# Designing a minibinder against an Anaerococcus PTS EIIB domain

The site on this target, a PTS EIIB type-4 domain-containing protein from Anaerococcus, mixes greasy helical side chains with acidic and basic groups. A binder has to cover the hydrophobic surface without stranding the neighboring charges. The starting design was a helical minibinder of 89 residues.

Target sequence: MGEISLARIDSRLASGQLVKDWCEKYGLKKVIIANDRTAEDPIRIEVMDLTIPEEIESTYLKVSGVKDFLDKNEGAYFLLVETTCDLEKILDAGVSIKEVNVGIIHLSIGKKSLTELVAVDENDLRIFDKIKNQGAKIFIRTSVFDDEEKII

Starting binder sequence: SFEGLSEEEVMEKVLELAKVLLRAMHLDSPEKIEFTIDNLMDIGEYLRGYPSMKRVLRYLRRIVKYGKEGDVEELEKVVEEIEEDLEEN

A model of the two together, with the target as the first chain:
């Protein structure tokens, strides 16, 4: 059974450099990009395949497919999701996550800025509390090279 | 990752991304165009710190410019220029 060592919430989803940097920090060689639009879009997959390092095994799944994939595949994974809601769906399916990084949440109607790159609404805050109550570390840090992280 | 890649290897990846951008433009899909351009811009920011990548960066900036402008003809010219550049080296 596979494990999620780190999950990241990022409104831009992923770039190859982001995947490389975070996987190196956590000693990971496997990434799951759980995003319904991406999983159904060969162009988005091709862009990501071109930018993610070849030594990192990339897997593109619908959000609903993450639990079944981990049941059938061994190893430690970096998980990327676009939204807090997508992460909640994965948690609700019974996936255990040790650490959650909040990288970028775009400002939109009804959200308030916590940092320059992270804006949240009441539903986001509820999901943060849910993550914390399950015992996961949750923190804001956009880049591995930022000087500080903000524990939530 | 572009770390550890030669100028030629990076140029090949940028060429393939430019072709993906052309396909997104032919589909007239703003979401696919934006996603591809965002990834190209991330590459450009990384390359700015490497003098050995000046030629790649010049092509990449034109790709992003013409992609944002929707200028398929000029982007096709950039693709052809890169292909010729790779053949000569």
């Amino acid at each position: 059974m596979g494990e999620i060592s780190l999950a990241r919430i990022d409104s831009r989803l992923a770039s190859g450099q982001l995947v490389k940097d975070w996987c190196e920090k956590y000693g990971l060689k496997k990434v799951i990009i759980a995003n319904d639009r991406t999983a159904e879009d060969p162009i988005r997959i091709e862009v990501m395949d071109l930018t993610i390092p070849e030594e990192i095994e990339s897997t593109y799944l619908k959000v609903s497919g993450v639990k079944d994939f981990l049941d059938k595949n061994e190893g430690a994974y970096f998980l990327l999701v676009e939204t807090t809601c997508d992460l909640e769906k994965i948690l609700d399916a019974g996936v255990s996550i040790k650490e959650v990084n909040v990288g970028i949440i775009h400002l939109s109607i009804g959200k308030k800025s916590l940092t320059e790159l992270v804006a949240v609404d009441e539903n986001d805050l509820r999901i943060f509390d849910k993550i914390k109550n399950q015992g996961a570390k949750i923190f804001i840090r956009t880049s591995v090279f930022d000087d500080e992280e903000k524990i939530i | 990752s572009f770390e550890g890649l030669s100028e030629e290897e990076v140029m090949e990846k940028v060429l393939e991304l430019a072709k993906v951008l052309l396909r997104a433009m032919h589909l007239d899909s703003p979401e696919k165009i934006e996603f591809t351009i965002d990834n190209l811009m991330d590459i450009g920011e990384y390359l700015r710190g490497y003098p050995s990548m000046k030629r790649v960066l010049r092509y990449l900036r034109r790709i992003v410019k013409y992609g944002k402008e929707g200028d398929v003809e000029e982007l096709e010219k950039v693709v052809e220029e890169i292909e010729e550049d790779l053949e000569e080296n």

All structures and binding effects described here were computed, not measured. Each trial altered the working design, meaning the best binder so far, and was compared with it. Substitutions always refer to the binder.

## Trial 1

Val20Ala, Asn39Phe, Gly44Ala and Glu76Lys were predicted to impair binding severely. Val20 had rested against target Glu46 and Asn39 against target Val47, while the other two positions had no stable contacts. No reliable complex emerged, leaving the cause open.

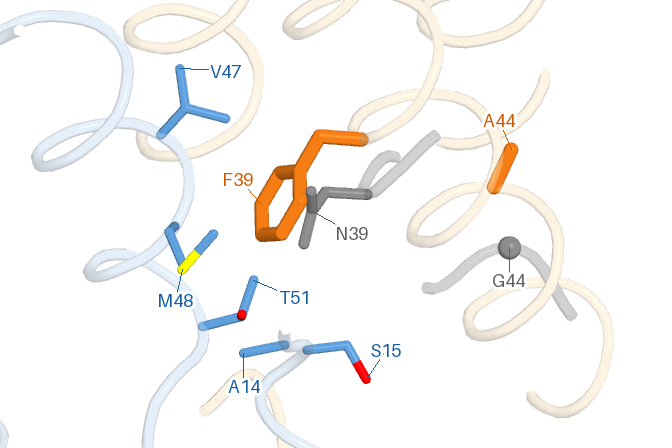
Asn39Phe and Gly44Ala near target Ser15, Val47 and Met48, with old side chains gray, new ones orange and target residues blue. Only one of the repeated predictions is pictured each time, with dashes for its possible hydrogen bonds; the description keeps to bonds found in a majority of the models.

## Trial 2

The calculation strongly disfavored Arg23Gln, Leu27Val, Ile43Glu and Tyr46Trp. Neutral glutamine could not reproduce Arg23's salt bridge to target Glu46, a possible cost. Tyr46 had lain against target Gln17, and Leu27 and Ile43 had only grazed the target. The variant's placement was uncertain.

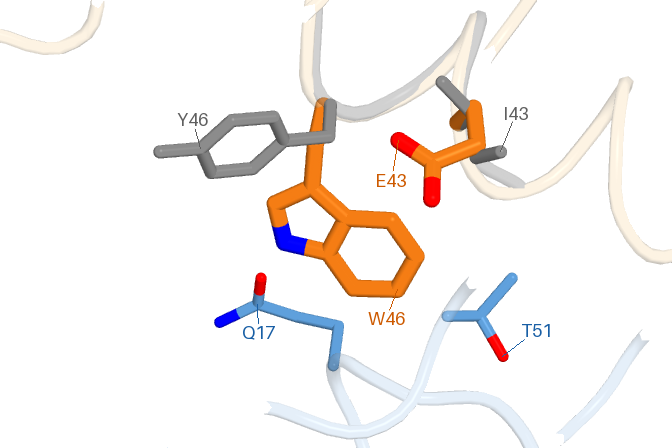
Tyr46Trp and Ile43Glu overlaid on the earlier pose, with target Gln17 and Thr51.

## Trial 3

Val20His, Lys32His, Phe35Glu and Ile43His made a far inferior design by the score, with no dependable binding mode. Phe35 had nestled against target Arg44, Val47 and Met48, where a carboxylate would probably be costly to bury. Lys32's salt bridge to target Asp41 was also given up.

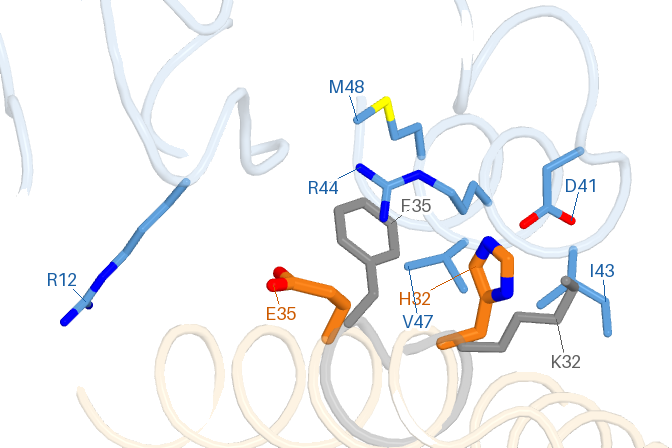
Phe35Glu and Lys32His overlaid on the earlier pose, with target Asp41, Arg44, Val47 and Met48.

## Trial 4

Leu27Thr and Lys32Thr were predicted to improve binding, and both entered the working design. Thr32 replaced the salt bridge to target Asp41 with a hydrogen bond and stayed against target Ile43, which position 27 still only brushed. Binder Leu17, Ala24 and Asn39 gained packing with target Thr51, Ile43 and Ser15, respectively. The shorter side chains may have let the helices settle more snugly.

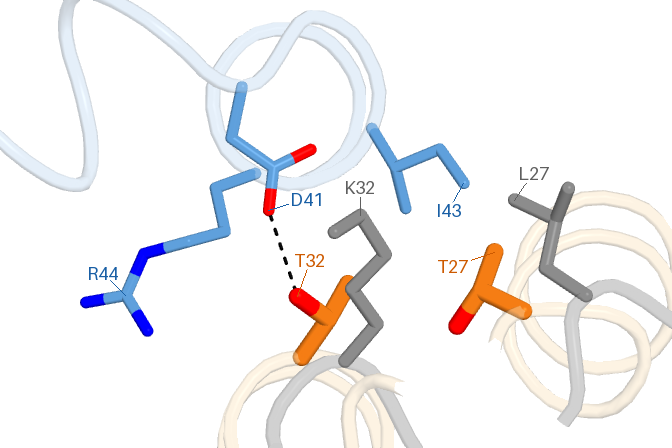
Lys32Thr and Leu27Thr beside target Asp41, Ile43 and Arg44.

## Trial 5

Glu16Ile, Thr32Val, Phe35Met and Tyr46His were predicted to diminish binding sharply. Valine resembles threonine in shape but lacks a hydroxyl to offer target Asp41, and methionine replaced Phe35's rigid ring with a flexible chain. Either could have mattered, but the model settled on no trustworthy pose.

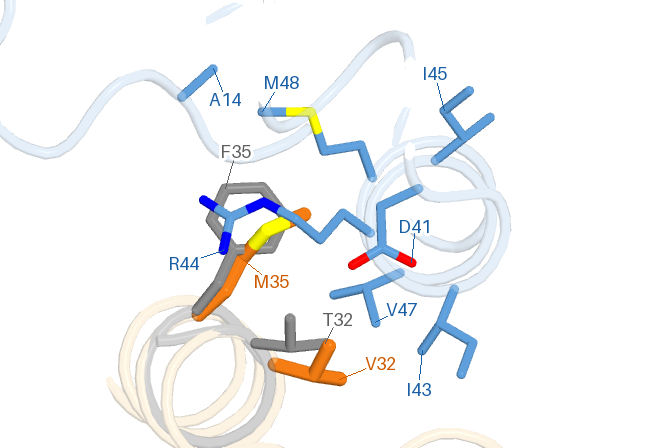
Phe35Met and Thr32Val with target Asp41, Ile43, Val47 and Met48.

## Trial 6

Glu3Tyr, Val20Glu, Phe35Met and Asp42Leu were heavily disfavored by the calculation. They removed the acids that paired with target Lys20 and Arg12, and put a new acid where valine had met target Glu46. Poorer charge matching was a plausible cause, although no convincing complex formed and the Phe35 ring was missing too.

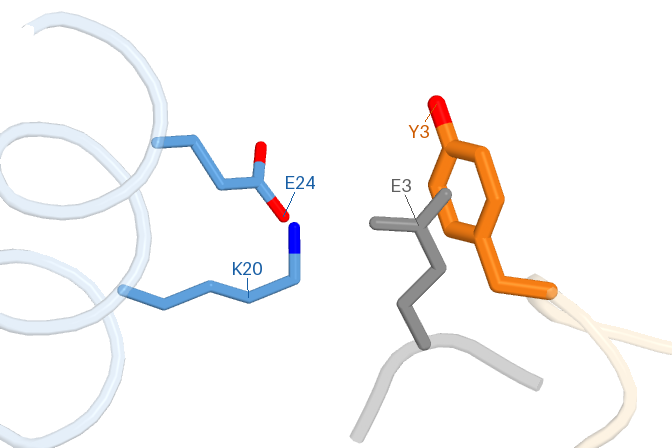
Glu3Tyr overlaid on the earlier pose, with target Lys20 and Glu24.

## Trial 7

Together, Glu16Gly and Glu31Gly were predicted to impair binding. Position 16 lost most of its packing against target Leu50, and binder Asn39 and Asp42 lost interactions with target Ser15. Gly31, replacing a glutamate that had hardly reached the target, gained a backbone hydrogen bond to target Arg44, as Thr32 also bonded to that residue. The lost packing, or glycine's tendency to loosen helices, may have outweighed these gains.

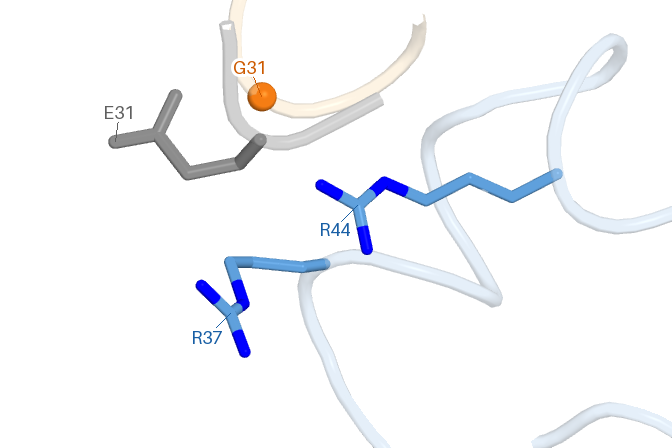
Glu31Gly near target Arg37 and Arg44.

## Trial 8

By the score, Leu17Arg, Arg23Lys, Asn39Leu and Tyr46His were much inferior, and the binder could not be placed with confidence. Leu17 had covered target Val47, Leu50 and Thr51, a largely nonpolar surface likely to suit arginine poorly. Position 39 also lost its polar group beside target Ser15.

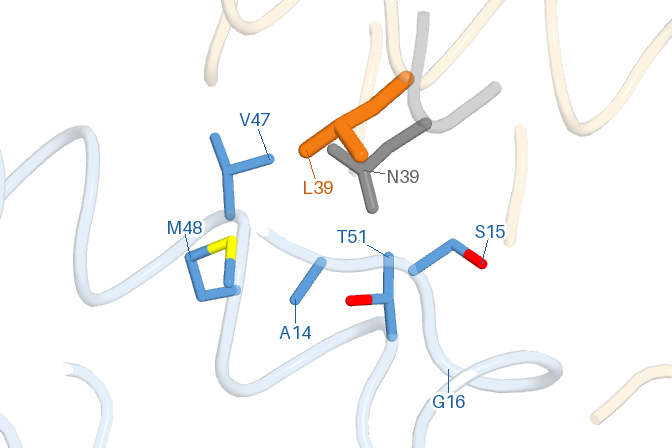
Asn39Leu near target Ala14, Ser15 and Val47.

## Trial 9

A large loss of binding was predicted for Glu16Trp, Val20Glu, Ala24Gln and Tyr46Leu. The first three enlarged side chains that had faced target Leu50, Glu46 and Ile43, respectively. Crowding or repulsion between acids could have been responsible, but there was no reliable pose to inspect.

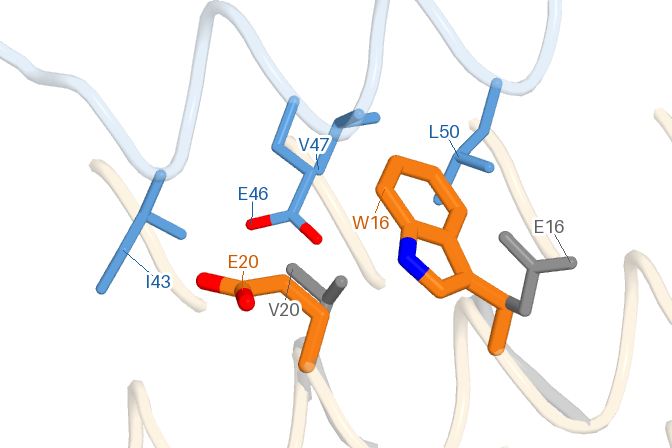
Val20Glu and Glu16Trp overlaid on the earlier pose, with target Ile43, Glu46, Val47 and Leu50.

## Trial 10

Glu3Ala, Leu17Tyr, Ala24Met and Phe35Tyr were strongly disfavored by the calculation. The binder shifted, and Tyr35 left phenylalanine's site to hydrogen-bond with target Asp10. Tyr17 still lay on target Val47 and Leu50, while Met24 met target Arg44 rather than Ile43. Binder Ser1 and position 3 lost their hold on the target. The added bulk may not have fitted the original arrangement.

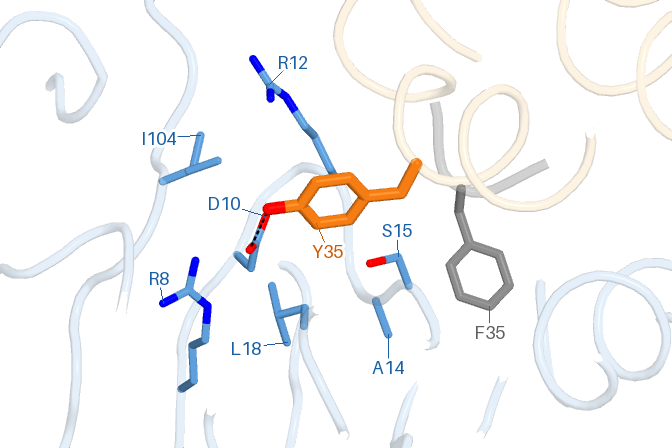
Phe35Tyr with the old binder overlaid on the new pose, near target Asp10, Arg12, Ser15 and Leu18.

## Trial 11

Ser1Asp and Arg23Lys were predicted to diminish binding. Asp1 kept serine's contacts but brought a negative charge close to target Glu55. Lys23 preserved the salt bridge to target Glu46, while binder Ala24 lost its packing on target Ile43. Repulsion or looser packing could account for the decline.

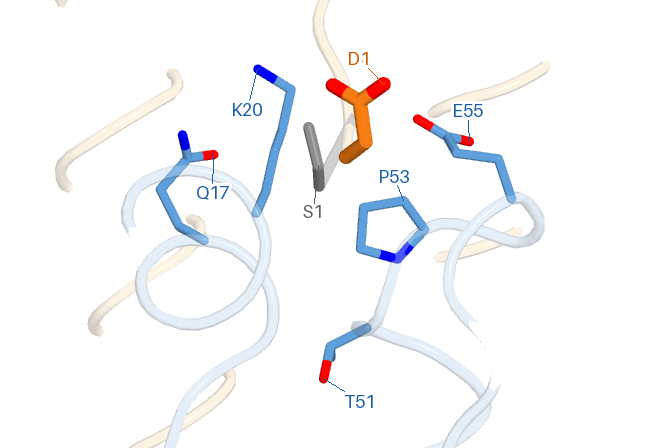
Ser1Asp among target Lys20, Thr51, Pro53 and Glu55.

## Trial 12

Val20Ala, Glu31Gly, Asn39Lys and Tyr46Phe were predicted to boost binding, and all four joined the working design. Lys39 hydrogen-bonded to the backbone of target Arg12 and Ala14 while still lying against target Val47. Lysine suits such a spot, with a hydrocarbon stem for packing and an amine that can reach backbone carbonyls.

Gly31 again made a backbone hydrogen bond to target Arg44, and binder Asp38 gained a salt bridge to target Arg12. Ala20 and Phe46 touched the target only lightly. Val20Ala and Glu31Gly had each appeared in a losing combination, so a group's result was a poor guide to its members.

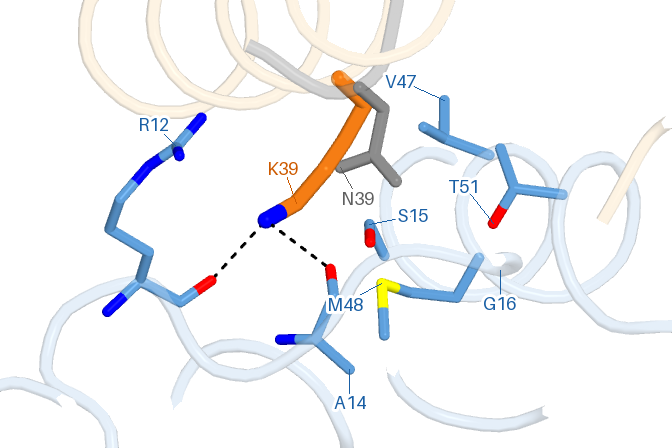
Asn39Lys with target Arg12, Ala14, Ser15 and Val47.

## Trial 13

The pair Arg23Ala and Phe35Leu was far inferior by the score and yielded no credible complex. Alanine could not bridge to target Glu46, and leucine offered less surface to target Arg44, Val47 and Met48. At least one of the original side chains probably mattered greatly.

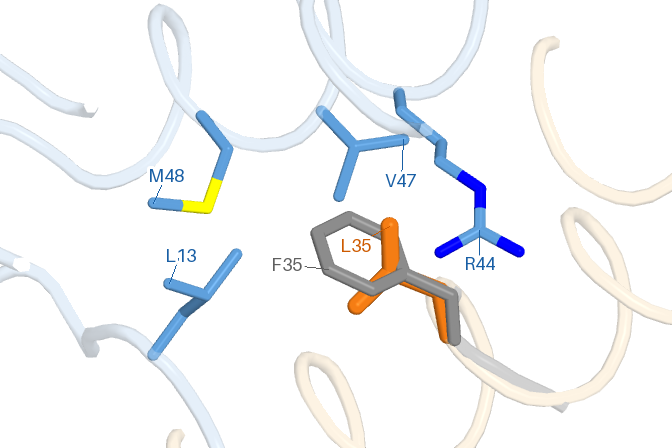
Phe35Leu overlaid on the earlier pose, with target Arg44, Val47 and Met48.

## Trial 14

Glu16Gln, Gly31Asp, Thr32Leu and Gly44Ala were predicted to impair binding substantially. Gln16 removed a like-charge pairing with target Glu46, Asp31 formed salt bridges to target Arg37 and Arg44, and Ala44 stayed out of contact. However, the hydrogen bonds from positions 31 and 32 disappeared, as did Ala24's packing on target Ile43. Exposed salt bridges may have been poor compensation for a close fit.

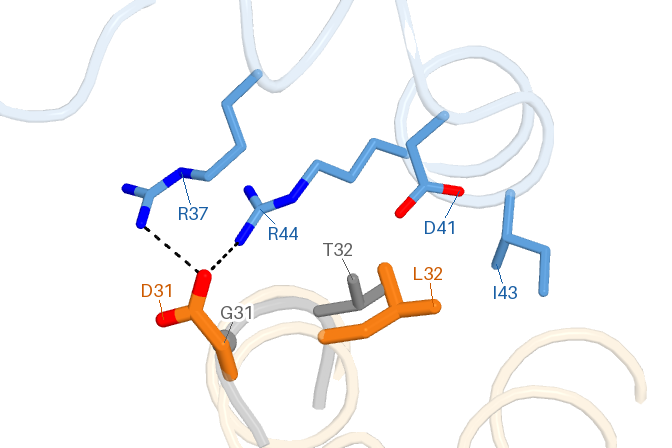
Thr32Leu and Gly31Asp near target Arg37, Asp41, Ile43 and Arg44.

## Trial 15

The calculation heavily disfavored Thr32Pro and Asp42Leu, leaving the pose unresolved. The new side chains could replace neither the hydrogen bond to target Asp41 nor the salt bridge to target Arg12. Proline may also have distorted the binder's second helix.

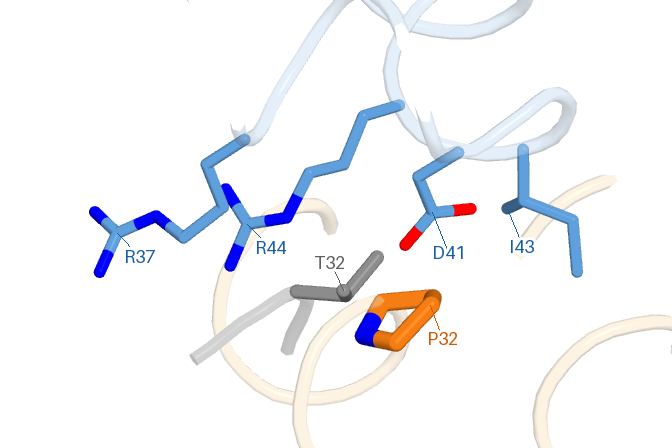
Thr32Pro near target Asp41, Ile43 and Arg44.

## Trial 16

Glu3Ala and Leu40Met left predicted binding essentially unchanged, and neither was kept. Ala3 gave up the salt bridge to target Lys20, and position 40 had no stable target contact before or after. That salt bridge therefore seemed to contribute little.

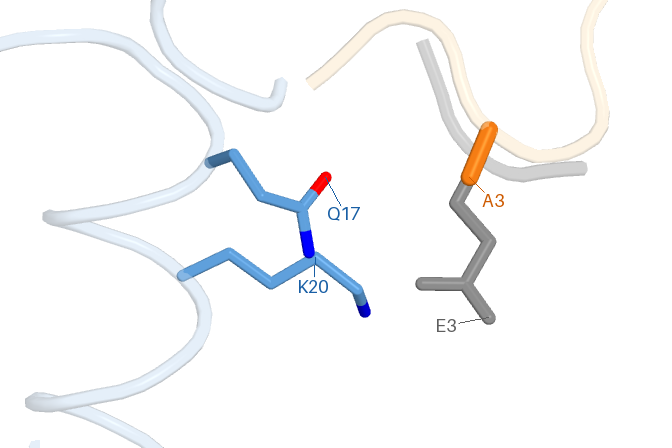
Glu3Ala beside target Gln17 and Lys20.

## The final design

The best design came from trial 12 and carried Val20Ala, Leu27Thr, Glu31Gly, Lys32Thr, Asn39Lys and Tyr46Phe. It was far superior to the start by the score, with a confidently modelled interface.

Final binder sequence: SFEGLSEEEVMEKVLELAKALLRAMHTDSPGTIEFTIDKLMDIGEFLRGYPSMKRVLRYLRRIVKYGKEGDVEELEKVVEEIEEDLEEN

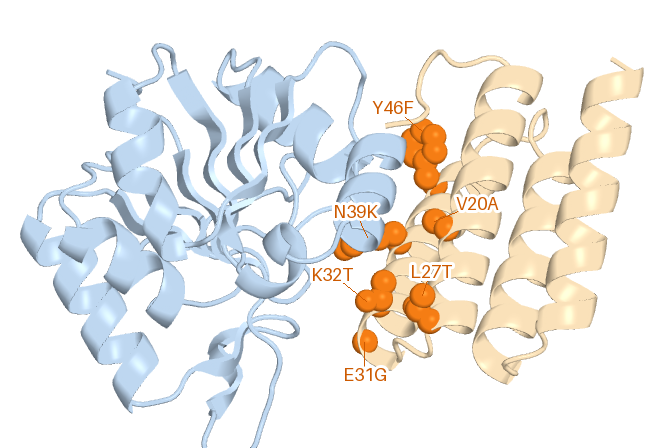
The whole final complex, with the target pale blue, the binder pale orange and side chains that differ from the start as orange spheres.

## What the target asks of a binder

No substitution was tested alone, so individual preferences remain inferences. The predictions favored a hydrophobic center, with binder Phe35 on target Arg44, Val47 and Met48, and binder Leu17 on target Val47 and Leu50. Every variant that replaced either fared much worse. Small residues at binder positions 20, 24 and 31 suited the surface around the target's helix.

Around that center, the predictions favored well-placed polar groups: binder Thr32 at target Asp41, Arg23 at target Glu46, Lys39 at the backbone of target Arg12 and Ala14, and Asp38 and Asp42 at target Arg12. They argued against added bulk along the binder's first helix, nonpolar residues at position 32, and new acids near target Glu46 or Glu55.